# Mutating a minibinder against a BON domain-containing protein

This site on a BON domain-containing protein from Hyphomicrobiales posed a problem of mixed chemistry. Its strands and loops presented small residues and exposed backbone among scattered charges, alongside a tail bearing arginine, proline and phenylalanine. A 91-residue helical minibinder had to accommodate all of these.

Target sequence: MAAEPFKPFTDDAAALTIGGMTVENGTDRISLSGSLDLARDRQGLDHAKALRSTLDGVIAVLEAERRLPARATVAKPAVATRKPNPFA

Starting binder: SKRVIIALYKILDNLDAIIAMLQMNIEFYQRAYRSASGEEQKIIEKLLTKLARSKNKHKKMARKYEEILDLAMALYEIRKARGGAEDDDDN

Co-folded model of the target and the binder:
């Protein structure tokens, strides 16, 4: 069965995997993590095509953005911003 | 109320722990993939996809509970500032 459509930058919790690399959807960013070896065989070709298809979708969304900034607004670090429980 | 806020913090702590465990499993299988046989790789890819989707769903849930917590704190502060008759009621 073909994988479900990957809709870049939507709030759908979608993810897919290409070999050892995981692609995680998010509204502000898409995260690629892990590793992907593109061996000189059929599997490498298939993985390369999957990666190309994924990136084409991402590029299409970014190119269609009417007000795409040159750089994102200053992203807060991945530091917990939740205040400590005041009732602990 | 204080009870609601305490419960929301507990929910968020649990979600954080689930997300961390899912991340550890993802990293384990990403490493295992590199030395796996072709048959094992197909299974590992399915596992990674399911784990990553689950992690993203829990992160989405955590963001929703963060919003709820912000509103609950705001409401608590408004009632506290007005000197409402019932501090720390059961709701």
């Amino acid at each position: 069965m073909a994988a479900e459509p990957f809709k870049p930058f939507t709030d759908d919790a979608a993810a897919l995997t290409i070999g050892g690399m995981t692609v995680e959807n998010g509204t502000d960013r898409i995260s690629l993590s892990g590793s992907l070896d593109l061996a000189r065989d059929r599997q490498g070709l298939d993985h390369a095509k999957a990666l190309r298809s994924t990136l084409d979708g991402v590029i299409a969304v970014l190119e269609a953005e009417r007000r795409l900034p040159a750089r994102a607004t200053v992203a807060k670090p991945a530091v917990a911003t939740r205040k400590p429980n005041p009732f602990a | 109320s204080k009870r609601v806020i305490i419960a929301l913090y507990k929910i968020l702590d649990n979600l954080d722990a689930i997300i961390a465990m899912l991340q550890m499993n993802i990293e384990f299988y990403q490493r295992a993939y590199r030395s796996a046989s072709g048959e094992e790789q197909k299974i590992i890819e399915k596992l990674l996809t399911k784990l990553a989707r689950s992690k993203n769903k829990h992160k989405k849930m955590a963001r929703k509970y963060e919003e709820i917590l912000d509103l609950a704190m705001a409401l608590y502060e408004i009632r506290k500032a007005r000197g409402g008759a019932e501090d720390d009621d059961d709701n």

All structures and outcomes here were computed, not measured at the bench. Each candidate was made from, and compared with, the best design so far, called the reference. Mutations always refer to the binder.

## N56L

Introducing N56L was predicted to raise binding, and this candidate became the reference. In helix 2, asparagine had rested against target A13 and hydrogen-bonded to the backbone of target A14 and N25. Leucine gave up those bonds but lay against target A13 and E24, suggesting that nonpolar packing was worth more here.

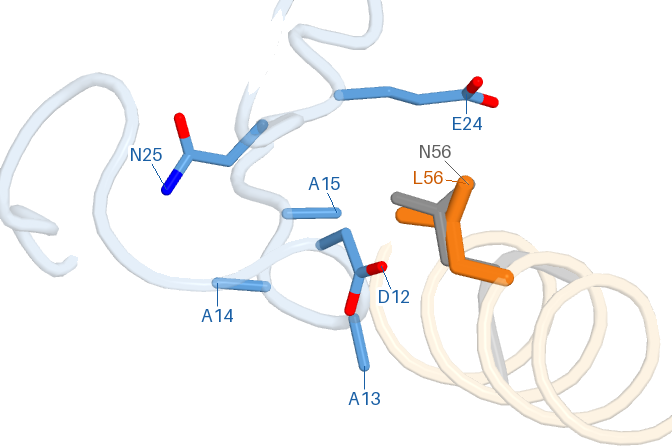
N56L beside target A13, A14, E24 and N25, with the old side chain gray, the new one orange and target residues blue. The close-ups each come from a single predicted structure, whose polar contacts are dashed; only those that persist from model to model count as bonds in the text.

## L56H

The L56H variant's predicted affinity sank far below the reference. Histidine left target A13 and E24 for D11 and A14, bonding to the D11 backbone. That polar contact apparently could not replace leucine's fit.

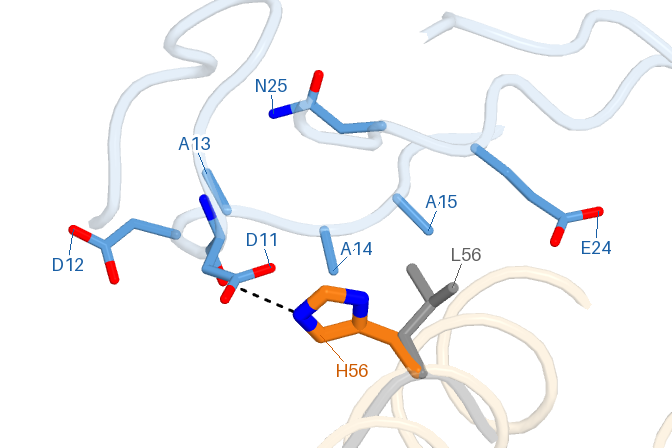
L56H near target D11, A13, A14 and E24.

## L56S

When L56S was applied, modelled binding weakened sharply. Serine still touched target A13 but seemed too short to reach E24. Binder Q41 also lost its hydrogen bond to target Q43.

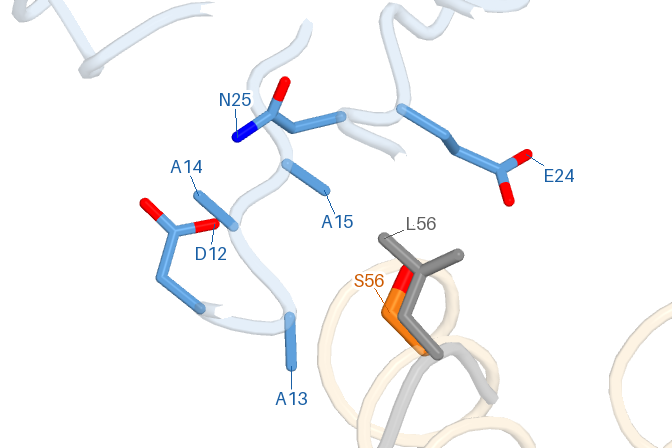
L56S near target A13 and E24.

## Y33L

The binder bearing Y33L was expected to stick far worse than the reference. Like tyrosine, leucine at this helix 1 position covered target G19 and G20. However, binder R34 lost its salt bridge to target D37, and binder E45 its bond to the target G19 backbone. A flat ring may have seated better on the glycines, steadying the surrounding contacts.

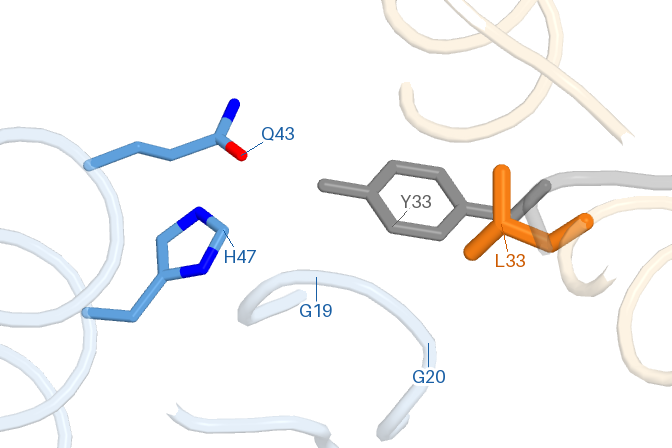
Y33L beside target G19 and G20.

## L56F

Introducing L56F lowered predicted binding greatly. Phenylalanine met target D11, A14 and N25 instead of A13 and E24. Hydrophobicity alone was evidently insufficient, and the ring was probably too bulky for leucine's place.

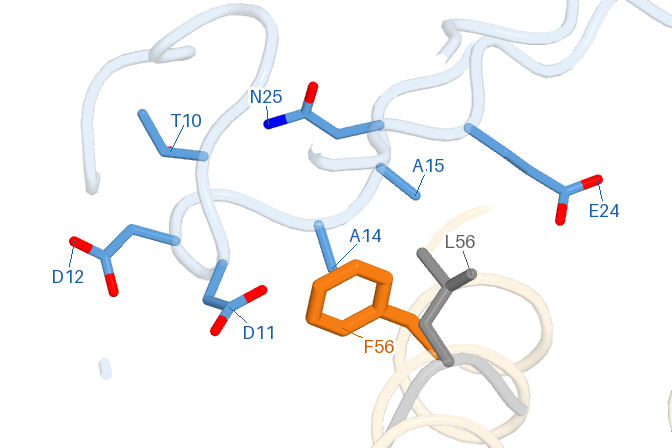
L56F among target D11, A14, E24 and N25.

## R53K/L56N/D89E

The R53K/L56N/D89E variant's computed affinity fell below the reference. In helix 2, K53 retained the salt bridge to target E4 and contact with A15, but lost arginine's bond to the A15 backbone. N56 restored the earlier asparagine contacts, while binder loop position 89 made no lasting contact either way. Undoing N56L plausibly contributed, although R53K's share remained unknown.

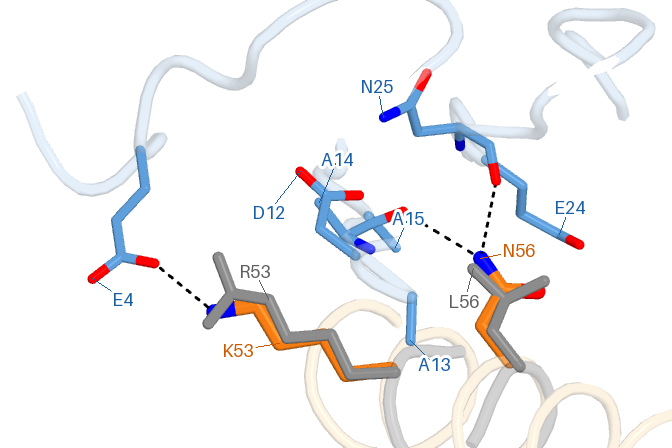
L56N and R53K near target E4, A13, A15 and N25.

## Y9F

With Y9F, modelled binding persisted about unchanged, and the reference was kept. This helix 1 ring still lay along target R82, P84, N85 and P86. The hydroxyl's bonds to the backbone of target K83 and P84 disappeared, apparently at little cost.

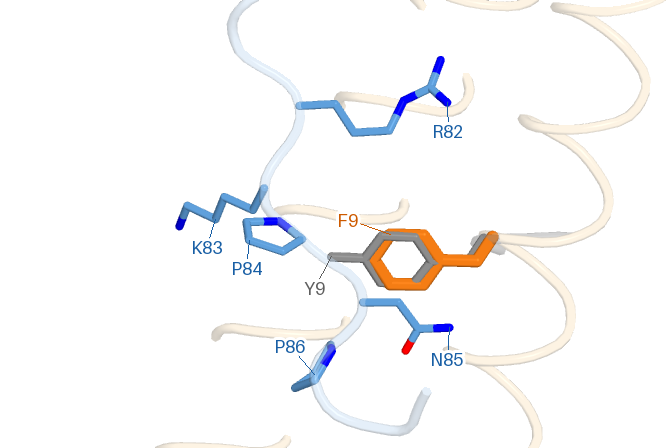
Y9F along target R82 through P86.

## Y9N/L48Q/R53L

The binder bearing Y9N/L48Q/R53L was predicted to stick far worse than the reference, and could not be placed reliably. The mutations removed the ring on the target's tail, the leucine against target T17 and the arginine engaging target E4 and A15. Their separate effects were unresolved.

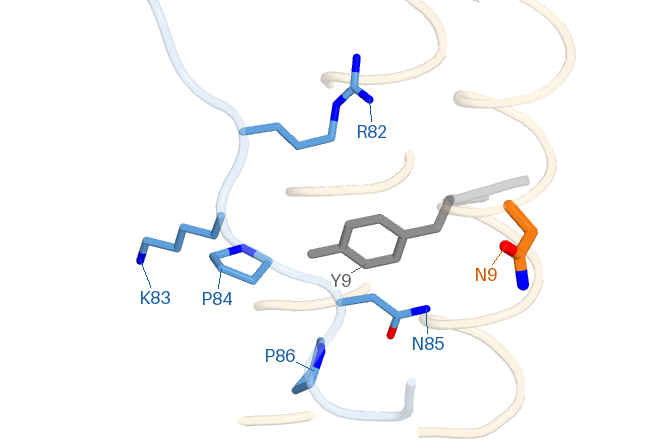
Y9N, overlaid on the earlier design's pose, beside target R82 through P86.

## L56K

Introducing L56K cut predicted binding steeply. Lysine kept contact with target A13 and E24, added D12 and bonded to the N25 backbone, so the contacts alone did not explain the loss. Partly burying its charge may have been costly.

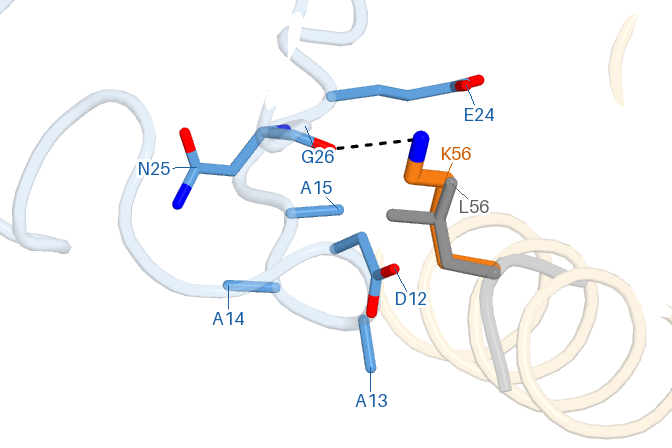
L56K among target D12, A13, E24 and N25.

## L12Q/R53F/K57T

The L12Q/R53F/K57T variant's expected affinity dropped far below the reference, with no dependable bound arrangement. Previously, binder L12 had leaned on target R82, binder R53 had paired with target E4, and binder K57 had grazed target A13. Lost packing or lost charge could have mattered, but no mutation was isolated.

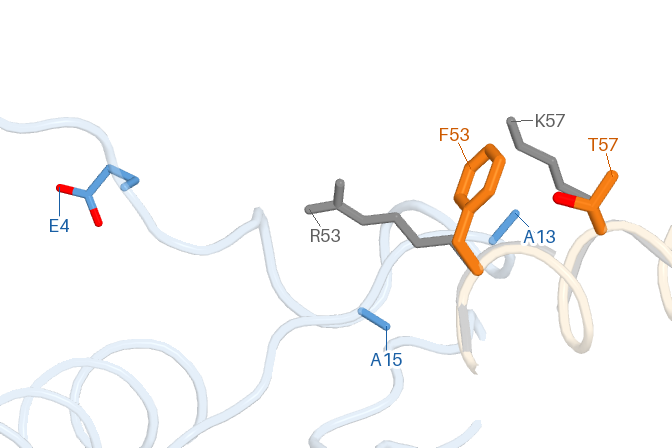
R53F and K57T near target E4, A13 and A15.

## T49K

When T49K was applied, computed binding weakened. Threonine in helix 2 had hydrogen-bonded to target T17, whereas lysine only brushed A15 and T17. Binder R53 shifted from target A15 to the A13 backbone, binder K57 settled against target A13, and binder Q41 released target Q43. A short hydroxyl-bearing side chain seemed better matched to this strand.

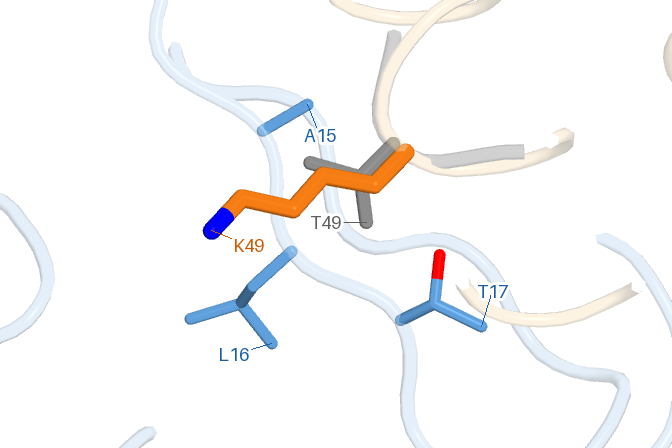
T49K beside target A15, L16 and T17.

## Y9H

The binder bearing Y9H was expected to stick about as well as the reference, which stayed in place. Histidine touched target P84 and N85 and bonded to the K83 and N85 backbone, but no longer lay against R82 or P86. A smaller, polar ring apparently sufficed.

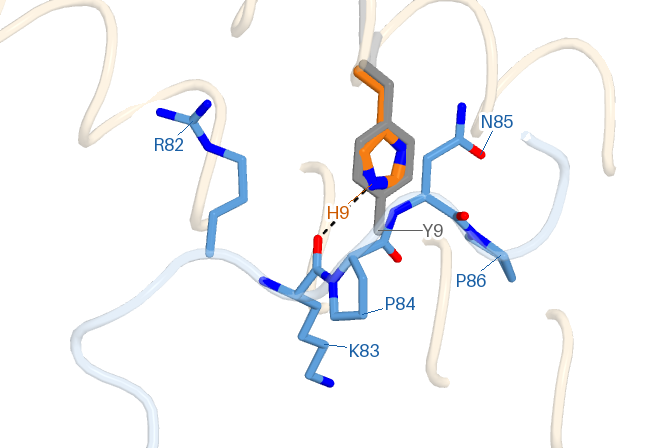
Y9H along target R82 through P86.

## L48R

Introducing L48R lowered predicted binding severely and left the binder's placement uncertain. Leucine in helix 2 had sat against target T17. A long, charged side chain probably fitted poorly there, although no reliable structure showed how.

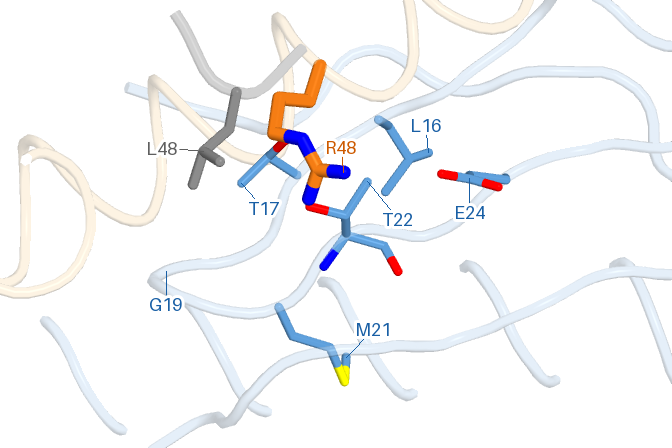
L48R, overlaid on the earlier design's pose, near target T17, G19 and T22.

## L56Q/H58Y/K64E

The L56Q/H58Y/K64E variant's modelled affinity sank below the reference. Glutamine preserved packing with target A13 and E24 and added a bond to the N25 backbone. Binder positions 58 and 64 had no stable contact before or after. Elsewhere, binder Q41 lost target Q43, and binder E45 lost target T17. Greater polarity at position 56 was a possible cause, but was not separated from the other changes.

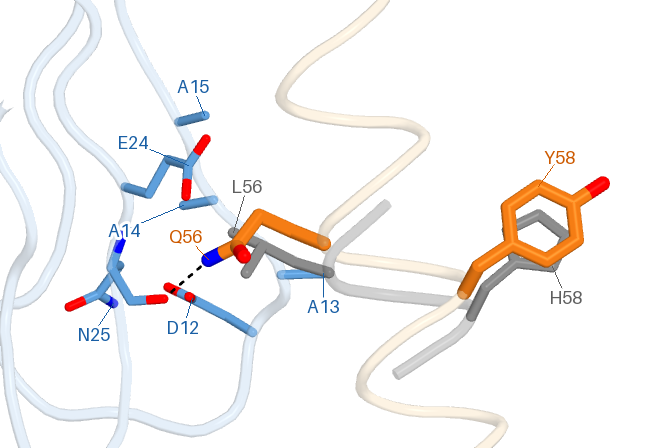
L56Q and H58Y with target A13, E24 and N25.

## I6F/Q30H/R34N

When I6F/Q30H/R34N was applied to helix 1, predicted binding weakened. F6 reached target N85 and A88 as well as F87. H30 kept the hydrogen bond to target T22 but lost those to S33, and N34 exchanged the salt bridge with target D37 for a bond to S35. Binder Q41 and E45 also lost their bonds to target Q43 and G19, respectively. The polar losses may have outweighed the added packing.

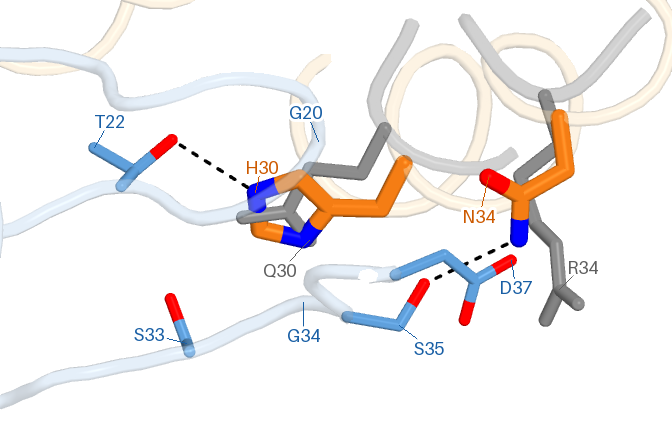
Q30H and R34N near target T22, S33, S35 and D37.

## A62V

The binder bearing A62V was predicted to stick better and became the reference, with N56L retained. Alanine in helix 2 had made no persistent contact. Valine just grazed target R82, while binder A52 came against target E24. So light a touch hardly explained the gain, which may have reflected a subtle reseating of the helix.

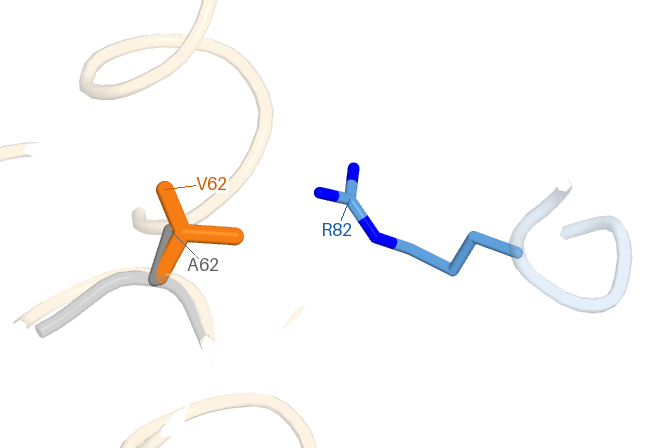
A62V near target R82.

## I5F/L12V/R34K

Introducing I5F/L12V/R34K lowered computed binding. In helix 1, F5 and V12 still met target F87 and R82, respectively, while K34 kept a bond to target S35 but lost the D37 salt bridge. Binder I6 came away from target F87, and binder A52 from target E24. Positive charge alone did not preserve the bridge here, though any of the mutations could have caused the decline.

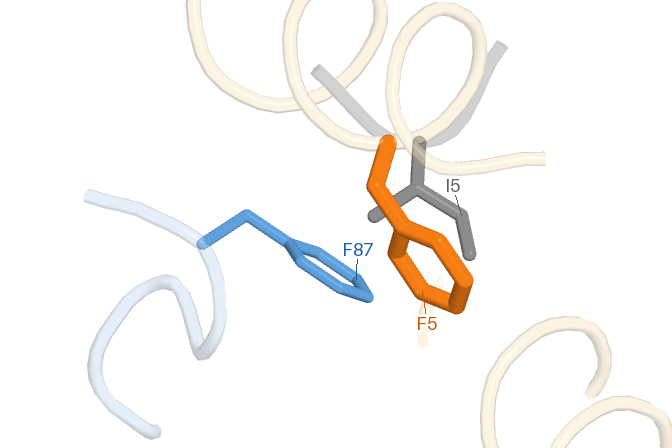
I5F beside target F87.

## K2F

The K2F variant's predicted affinity stayed about level with the reference, and it was not adopted. At the start of helix 1, lysine and phenylalanine both rested on target F87, with no evident advantage to the ring.

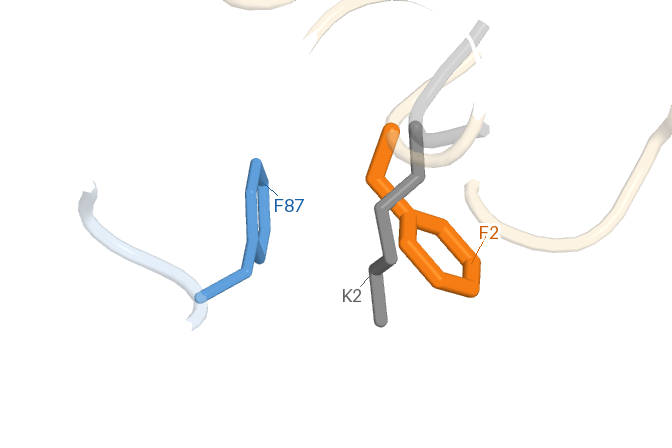
K2F beside target F87.

## K2F/E40G/A74E

When K2F/E40G/A74E was applied, modelled binding strengthened, and this candidate became the reference. F2 maintained contact with target F87, and helix 2 positions 40 and 74 had no consistent target contact before or after. Binder T49 gained a hydrogen bond to the target T17 backbone. Because K2F alone had been neutral, an indirect effect involving E40G, A74E or the combination seemed likely.

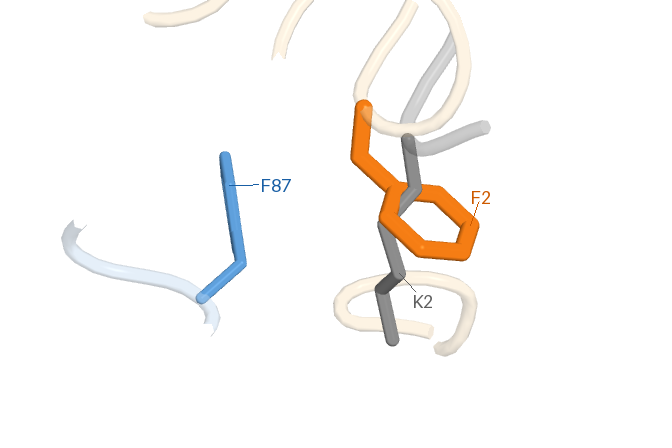
K2F in this candidate, beside target F87.

## The design with K2F/E40G/N56L/A62V/A74E

The best design overall carried K2F/E40G/N56L/A62V/A74E. It was predicted to bind far better than the starting binder, with a confidently modelled interface.

Final binder: SFRVIIALYKILDNLDAIIAMLQMNIEFYQRAYRSASGEGQKIIEKLLTKLARSKLKHKKMVRKYEEILDLAMELYEIRKARGGAEDDDDN

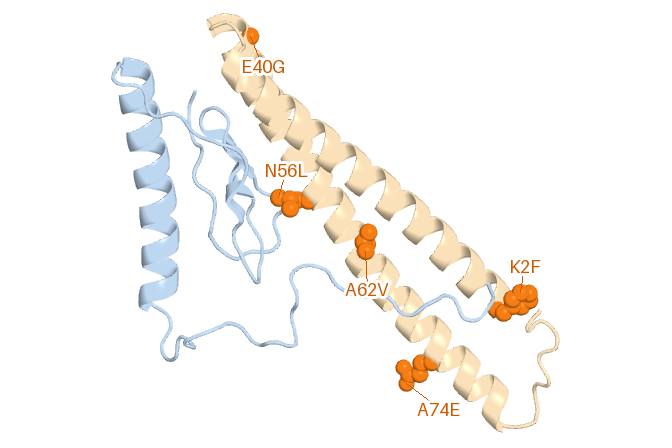
The whole final complex, with the target pale blue, the binder pale orange and side chains differing from the start as orange spheres.

## What the predictions favored

Along helix 2, the predictions favored leucine at position 56, against target A13 and E24. Serine, lysine, histidine and phenylalanine all fared far worse there, even where they added a hydrogen bond. Target T17 was best served by nonpolar L48 and short, hydrogen-bonding T49, rather than long cationic side chains. Valine was preferred to alanine at binder position 62.

On helix 1, they favored aromatic Y33 over target G19 and G20. Contacts with the target's tail were more forgiving: binder position 9 accepted tyrosine, phenylalanine or histidine, and position 2 lysine or phenylalanine.

More tentatively, since these changed only in combinations, they favored keeping binder Q30 for hydrogen bonds to target T22 and S33, binder R34 for its salt bridge to target D37, and binder R53 for the target A15 backbone. The clearest things to avoid were replacing the ring of Y33 with leucine, putting arginine at position 48, and trading the fit of L56 for bulk or polarity.